# Designing a minibinder against a Bacteroidota mRNA interferase

An isoleucine, nonpolar among charged neighbours, marked the binding site on this mRNA interferase from Bacteroidota. It sat on a helix, flanked by a partly hydrophobic loop and the acidic end of the chain.

Target sequence: MSYQRFELWLANLNPQSGTEVGKTRPVVIVQSDMLNAAGHPSTMVCPLTTNLKPKATILRIHLNEGDGGLNGPGDILVDQVTAIDNRRFRRKLGDLPEAAAEQLVDALRIVLDLED

Starting binder, a three-helix protein of 64 residues: MEMTFLEALREFRKGQMSPEDAEKIREILYEEVEAEGLNPEVRKELERRALRILDRVIKEVESQ

Co-folded model of the target and the binder:
């Protein structure tokens, strides 16, 4: 399996029932590579949005065009951690810059009330 | 300064900000939490959690 933590992927987050077309959005993998290396069938991710909120700097990590292979700016939605079935991944975009990955870890600790 | 709290925390942890800058980092946090537009109780809780992490990082840097 090639899914590794802090990779950005296009993924289908809203699987269709009936006639609805699933929505494909960028996500960043936040799941530990221990599970990823073991072939765990689901992966915890944070979705991204192009609906930017520059003033939301703890609940969002702001990425610029080109970061992780993005075609434009995007915000990582730190408070929307979710698990997706691995079959929902479509294409790898790239790797999160180290600075953004470190900020994401701190943001997750704050949002999830985790102690170091 | 237009640095975010998370950016400042990272720079502090890496030794690229002086220990005297800890108060500046707190001020950045207060402004960001105020601007985020969350209800006051959520703002205070996020602030408390972020300050706890900052205090731990300060202690780590000072023990170097």
């Amino acid at each position: 399996m090639s899914y590794q933590r802090f990779e950005l992927w296009l993924a289908n987050l809203n699987p269709q029932s009936g006639t609805e077309v699933g929505k494909t959005r960028p996500v960043v993998i936040v799941q530990s590579d221990m599970l990823n290396a073991a072939g765990h069938p689901s992966t915890m991710v944070c979705p991204l949005t192009t609906n930017l909120k520059p003033k939301a700097t703890i609940l969002r990590i702001h990425l610029n065009e080109g970061d992780g292979g993005l075609n434009g700016p995007g915000d990582i939605l730190v408070d929307q951690v979710t698990a997706i079935d691995n079959r929902r991944f479509r294409r790898k975009l790239g790797d999160l810059p180290e600075a953004a990955a470190e900020q994401l870890v701190d943001a997750l600790r704050i949002v999830l009330d985790l102690e170091d | 300064m237009e640095m975010t709290f998370l950016e400042a925390l990272r720079e502090f942890r890496k030794g690229q900000m002086s220990p005297e800058d800890a108060e500046k980092i707190r001020e950045i946090l207060y402004e960001e939490v105020e601007a985020e537009g969350l209800n006051p109780e959520v703002r205070k809780e996020l602030e408390r959690r972020a300050l706890r992490i900052l205090d731990r990082v300060i202690k780590e840097v000072e023990s170097q």

That isoleucine, target Ile110, lay against the binder's third helix. The binder's first helix met the target helix between Ala99 and Asp106, and its second met the target loop from Lys55 to Leu59. All structures and outcomes here were model predictions, so experiments might show something different. Each round made one or more replacements in the template, the best binder up to that point.

## The target helix and its surroundings

Carrying Ile53Leu, the binder of round 1 was predicted to bind more strongly than the starting template. This third-helix residue still lay against target Ile110 and now reached Asp106 too, although binder Glu36 lost hold of target Leu59. Leucine branches farther from the backbone than isoleucine, which may have improved the fit. The replacement was kept.

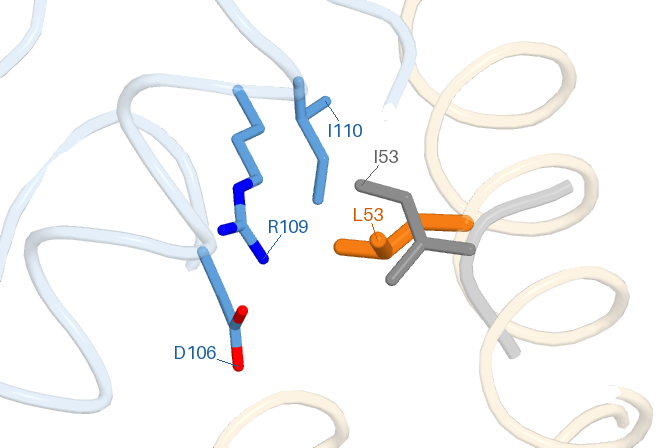
Ile53Leu, with the old side chain in gray, the new one in orange, and target Asp106, Arg109 and Ile110 in blue. Only one of the repeated predictions is pictured each time, with dashes for its possible hydrogen bonds; the text goes by what most predictions agree on, which may be fewer bonds.

The Phe5Met variant of round 2, set against the template, was modelled as a far weaker binder. Phenylalanine had only grazed target Ile110, yet the variant could not be placed reliably. So slight a contact did not explain the loss; perhaps the ring supported the binder's own fold. Phe5 stayed.

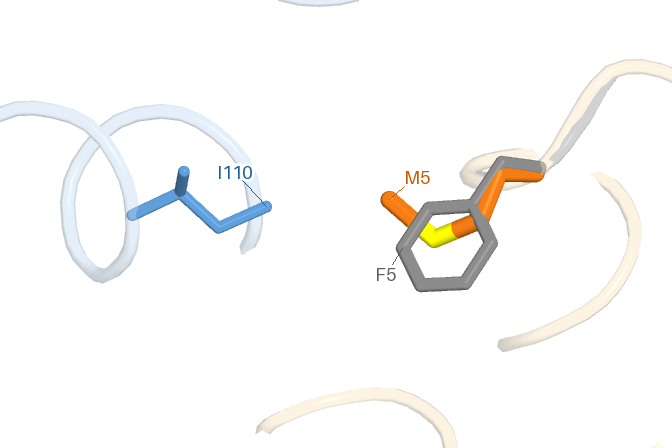
Phe5Met beside target Ile110.

Round 3 combined Leu9Phe, Glu32Phe and Arg48Lys: a much worse binder, by prediction. The old residues had, respectively, rested on target Asp106, hydrogen-bonded to Thr57 and brushed Asp113. No dependable complex emerged, and the set was dropped. The new rings may have crowded the interface, but no single replacement could be blamed.

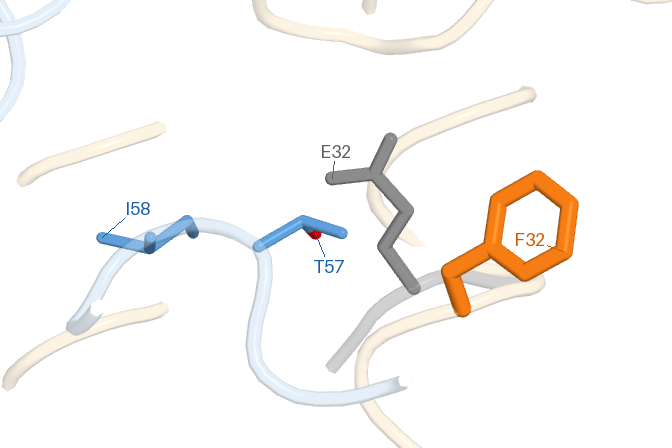
Glu32Phe laid onto the template's pose, near target Thr57 and Ile58.

For Arg10Gln with Arg49Asn in round 4, the computed effect on binding was positive. In the binder's first helix, Gln10 traded a salt bridge to target Glu102 for hydrogen bonds to Glu102, Gln103 and the Ala99 backbone. In the third, Asn49 kept a hydrogen bond to the target Ile110 backbone, but gave up the one to Val111 and the salt bridge to Asp113. Elsewhere, binder Arg13 and Glu45 no longer sat near like charges, while binder Leu9 left target Asp106. Amides both donate and accept hydrogen bonds, which may have suited these surfaces. The pair entered the template, their separate contributions unknown.

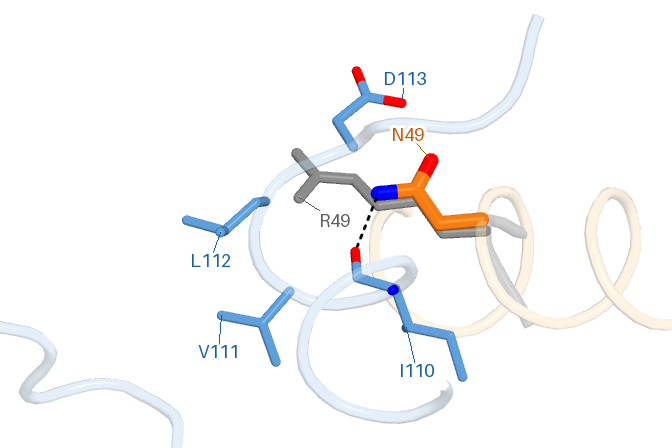
Arg49Asn with target Ile110, Val111, Leu112 and Asp113.

With Glu32Lys and Leu53Lys, the binder of round 5 was expected to bind far more weakly than the template. Binder position 32 lost its hydrogen bond to target Thr57. Binder Lys53 formed a salt bridge to target Asp106, but also approached the positive Arg109. A new ion pair apparently could not offset the combined costs, and neither replacement was retained.

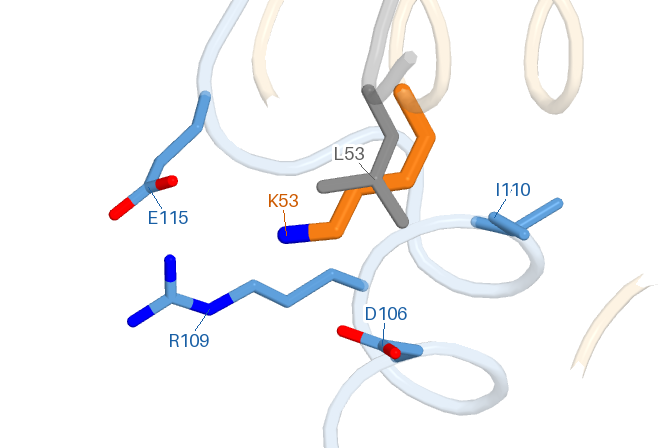
Leu53Lys among target Asp106, Arg109, Ile110 and Glu115.

The Ala50Asp variant of round 6 was a much weaker predicted binder than the template. Alanine's methyl group, on the third helix, had nestled against target Ile110; with aspartate, no convincing binding mode was found. Burying a carboxylate against a hydrocarbon side chain probably cost both space and hydration. Alanine remained.

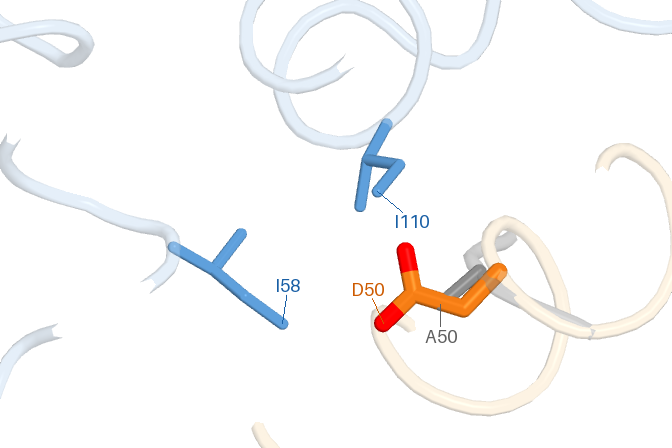
Ala50Asp superimposed on the template's pose, with target Ile58 and Ile110.

## The periphery and the loop around target Ile58

Round 7 introduced Phe12Leu, Glu20Ser and Val33Ala: a better binder, according to the model. None of the new side chains touched the target consistently, and of the old ones only Val33 had skimmed target Ile58. However, binder Leu9 regained target Asp106, and binder Leu46 settled against target Ile58 and Ile110. The benefit may have come indirectly, through a shift in the binder's helices. All three were carried forward.

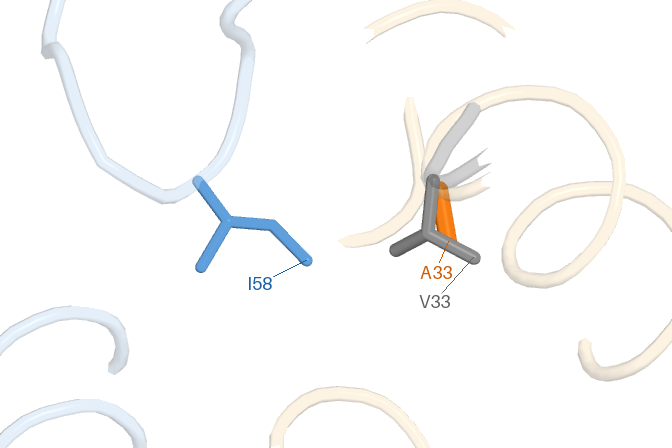
Val33Ala near target Ile58.

In round 8, the computed effect of Ala35Glu on binding was flat. This second-helix position went from brushing target Lys55 to brushing Ala56 and Leu59. Binder Leu46 gained target Val111, while other contacts lapsed, including the salt bridge from binder Arg13 to target Glu102. At this edge the glutamate probably stayed in water, and the template was unchanged.

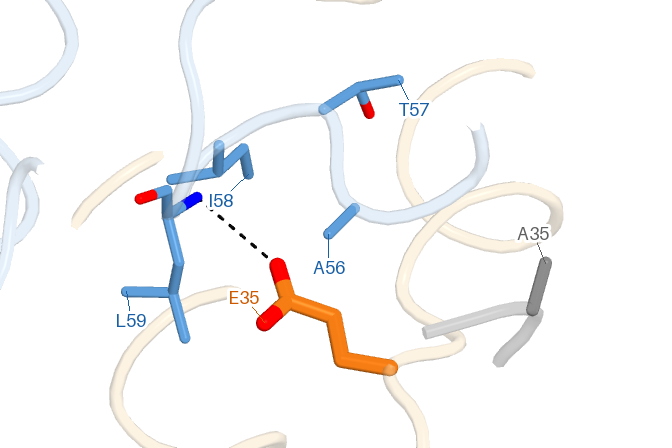
Ala35Glu beside target Ala56 to Leu59, with the old binder laid onto the new pose.

Bearing Ala50Tyr, the binder of round 9 was predicted to be far weaker than the template. Tyrosine touched target Ile58 and Ile110 and hydrogen-bonded to the Ile58 backbone. Yet target Ile110 lost its packing with binder Leu46 and its hydrogen bond from binder Asn49, and binder Leu9 slipped off target Asp106. The ring seemed to win its contacts by displacing its neighbours, and it was rejected.

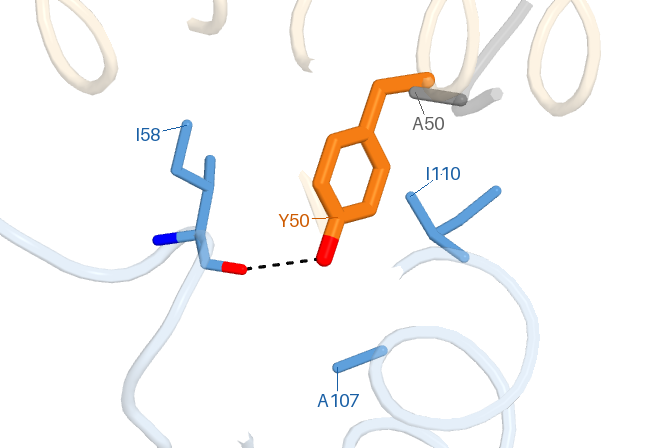
Ala50Tyr with target Ile58, Ala107 and Ile110.

The Glu23Gly, Ala35Asp and Asn39Asp variant of round 10 was modelled as equivalent to the template in binding. Binder positions 23 and 39 had no lasting target contact before or after. Binder Asp35 took over target Ala56 from binder Glu36, while binder Leu46 exchanged target Ile58 and Ile110 for Val111. Gains and losses may have balanced, and the set was not adopted.

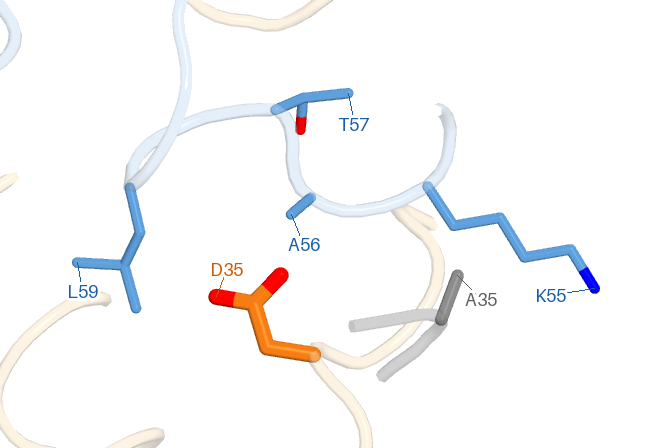
Ala35Asp near target Lys55, Ala56, Thr57 and Leu59, with the old binder laid onto the new pose.

## The nonpolar face of the binder

Round 11 paired Leu46Lys with Ala50Glu: a far worse binder, as computed. Binder Leu46 had covered target Ile58 and Ile110, and binder Ala50 had also met Ile110. The variant found no trustworthy position and was discarded. Charges probably suited this oily patch poorly, as Ala50Asp had suggested, although the lysine's share was not isolated.

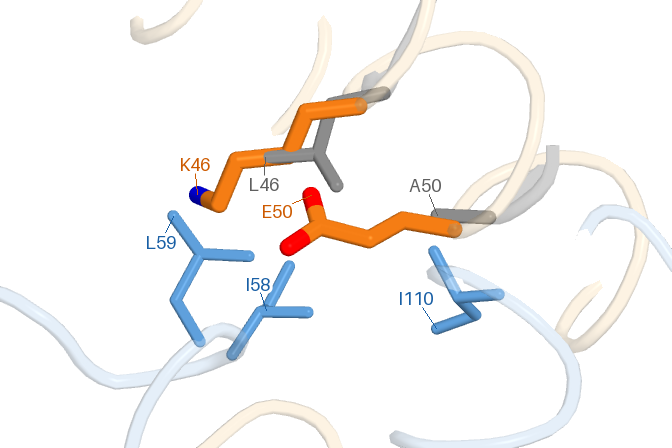
Leu46Lys and Ala50Glu laid onto the template's pose, with target Ile58, Leu59 and Ile110.

For Leu6Lys, Leu9Gly and Leu29Val in round 12, the computed outcome was strongly negative for binding. The first-helix leucines had leaned on target Gln103 and Asp106, while binder Leu29 had just reached target Ile58. No reliable complex remained. Lost nonpolar surface and glycine's tendency to loosen helices were both plausible causes, and all three leucines stayed.

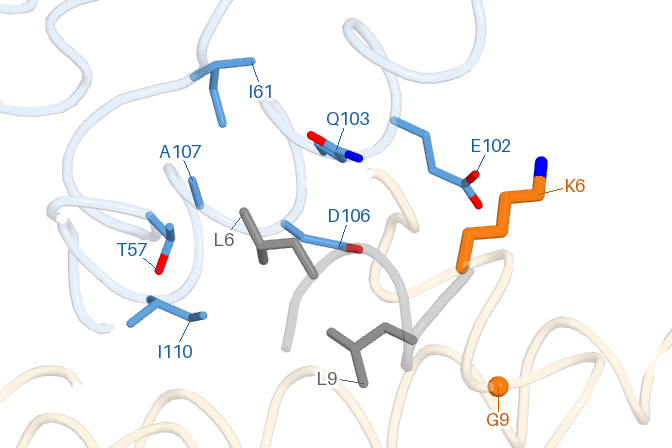
Leu6Lys and Leu9Gly overlaid on the template's pose, with target residues including Gln103, Asp106 and Ile110.

Carrying Leu46Ile, the binder of round 13 was expected to bind about as well as the template. The side chain kept target Ile58 and swapped Ile110 for Leu59. One hydrophobic partner apparently served as well as another, and the template retained leucine.

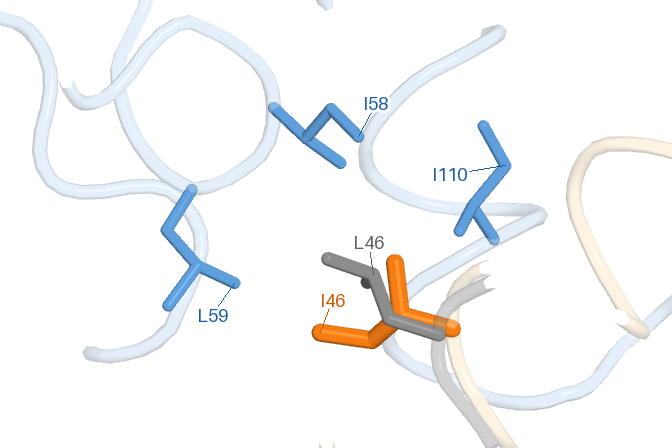
Leu46Ile with target Ile58, Leu59 and Ile110.

The Ala50Lys and Leu53Ser variant of round 14, set against the template, was a far weaker predicted binder. Both original residues had pressed on target Ile110, with the leucine also spanning Asp106 and Glu115. The variant had no well-defined placement and was set aside. A long, charged lysine probably fitted badly where a methyl group had been, and serine may have been too small and polar to replace leucine.

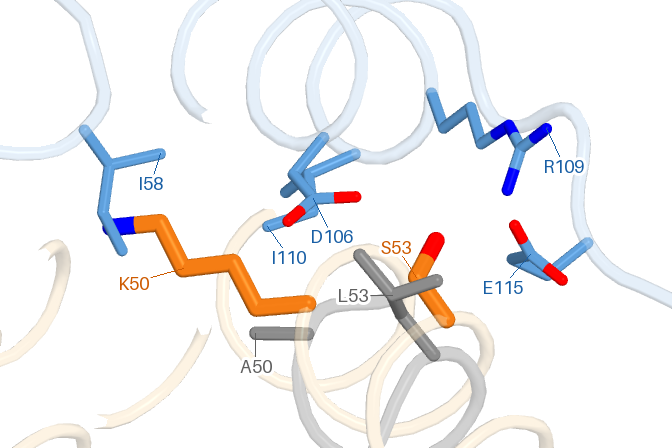
Ala50Lys and Leu53Ser laid onto the template's pose, with target Ile58, Asp106, Arg109, Ile110 and Glu115.

## Polar contacts along the binder's first and second helices

Round 15 brought Leu29Met, Glu32Gln and Glu36Gly: a worse binder, by prediction. On the binder's second helix, Met29 lost a faint contact with target Ile58, and Gln32 lost the hydrogen bond to target Thr57. Binder Gly36 could neither cover target Ala56 nor bond to the Thr57 and Ile58 backbone as glutamate had. Together these losses probably loosened the grip on the loop, and none of the replacements was kept.

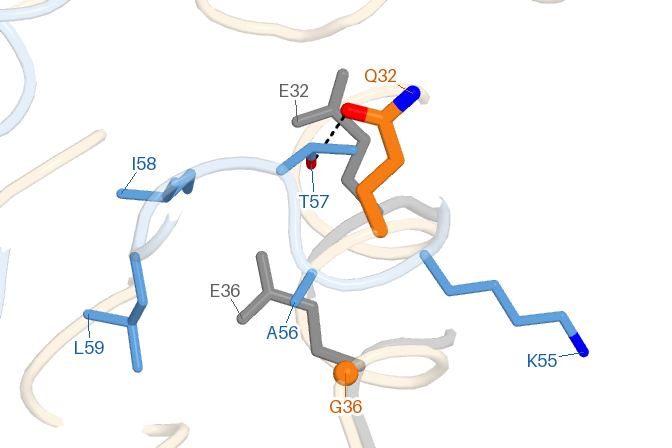
Glu36Gly and Glu32Gln along target Lys55 to Leu59.

In round 16, Leu6Asn with Gln10Ile had a strongly negative computed effect on binding. Binder Asn6 stayed against target Gln103 and added a hydrogen bond to the Thr57 backbone. Binder Ile10 still touched target Glu102 and Gln103, but its side chain could not hydrogen-bond to them or to Ala99. Unsatisfied polar groups, the missing leucine or both may have been responsible, and the template stood.

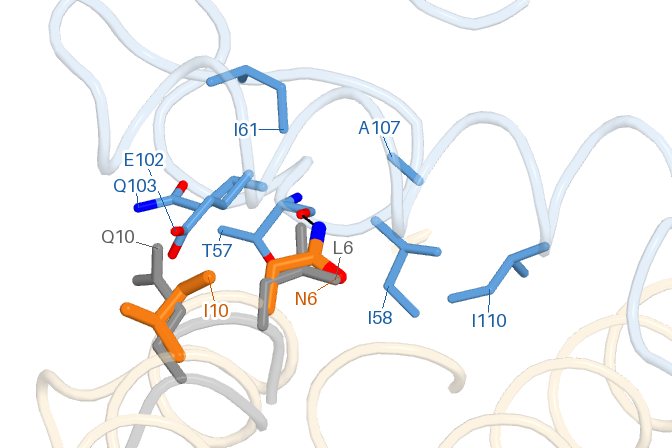
Leu6Asn and Gln10Ile with target residues including Thr57, Glu102 and Gln103.

## The whole interface

The best design was the template from round 7, which carried Arg10Gln, Phe12Leu, Glu20Ser, Val33Ala, Arg49Asn and Ile53Leu. It was predicted to bind far better than the starting design, through a confidently modelled interface.

Final sequence: MEMTFLEALQELRKGQMSPSDAEKIREILYEEAEAEGLNPEVRKELERNALRLLDRVIKEVESQ

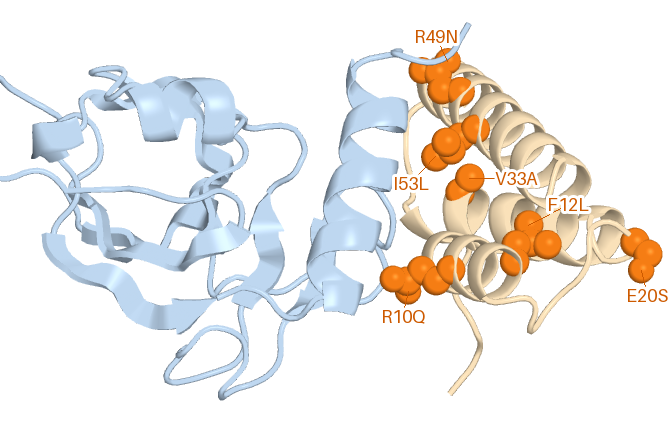
The final complex, with the target in pale blue, the binder in pale orange and the replaced side chains as orange spheres.

The predictions favored a close, nonpolar fit around target Ile110 and Ile58, supplied by the binder's third helix: leucine or isoleucine at 46, a small alanine at 50 and leucine at 53. They also favored keeping binder Phe5 and, on the evidence of combined replacements only, Leu6 and Leu9.

Around that centre, the favored binder was polar. Its Gln10 and Asn49 offered amides to the target helix, and its Glu32 and Glu36 accepted hydrogen bonds from the target loop. Its Arg13 paired with target Glu102 and Asp106, and its Arg48 and Arg56 with target Asp113 and Glu115, although those pairings were not tested individually. Binder position 35 tolerated acidic residues without benefit.

The predictions disfavored combinations that put charge on the nonpolar face or stripped hydrogen bonds from binder positions 10, 32 and 36. Most consistently, they disfavored bulk or charge at binder position 50, even when the larger side chain made new contacts of its own.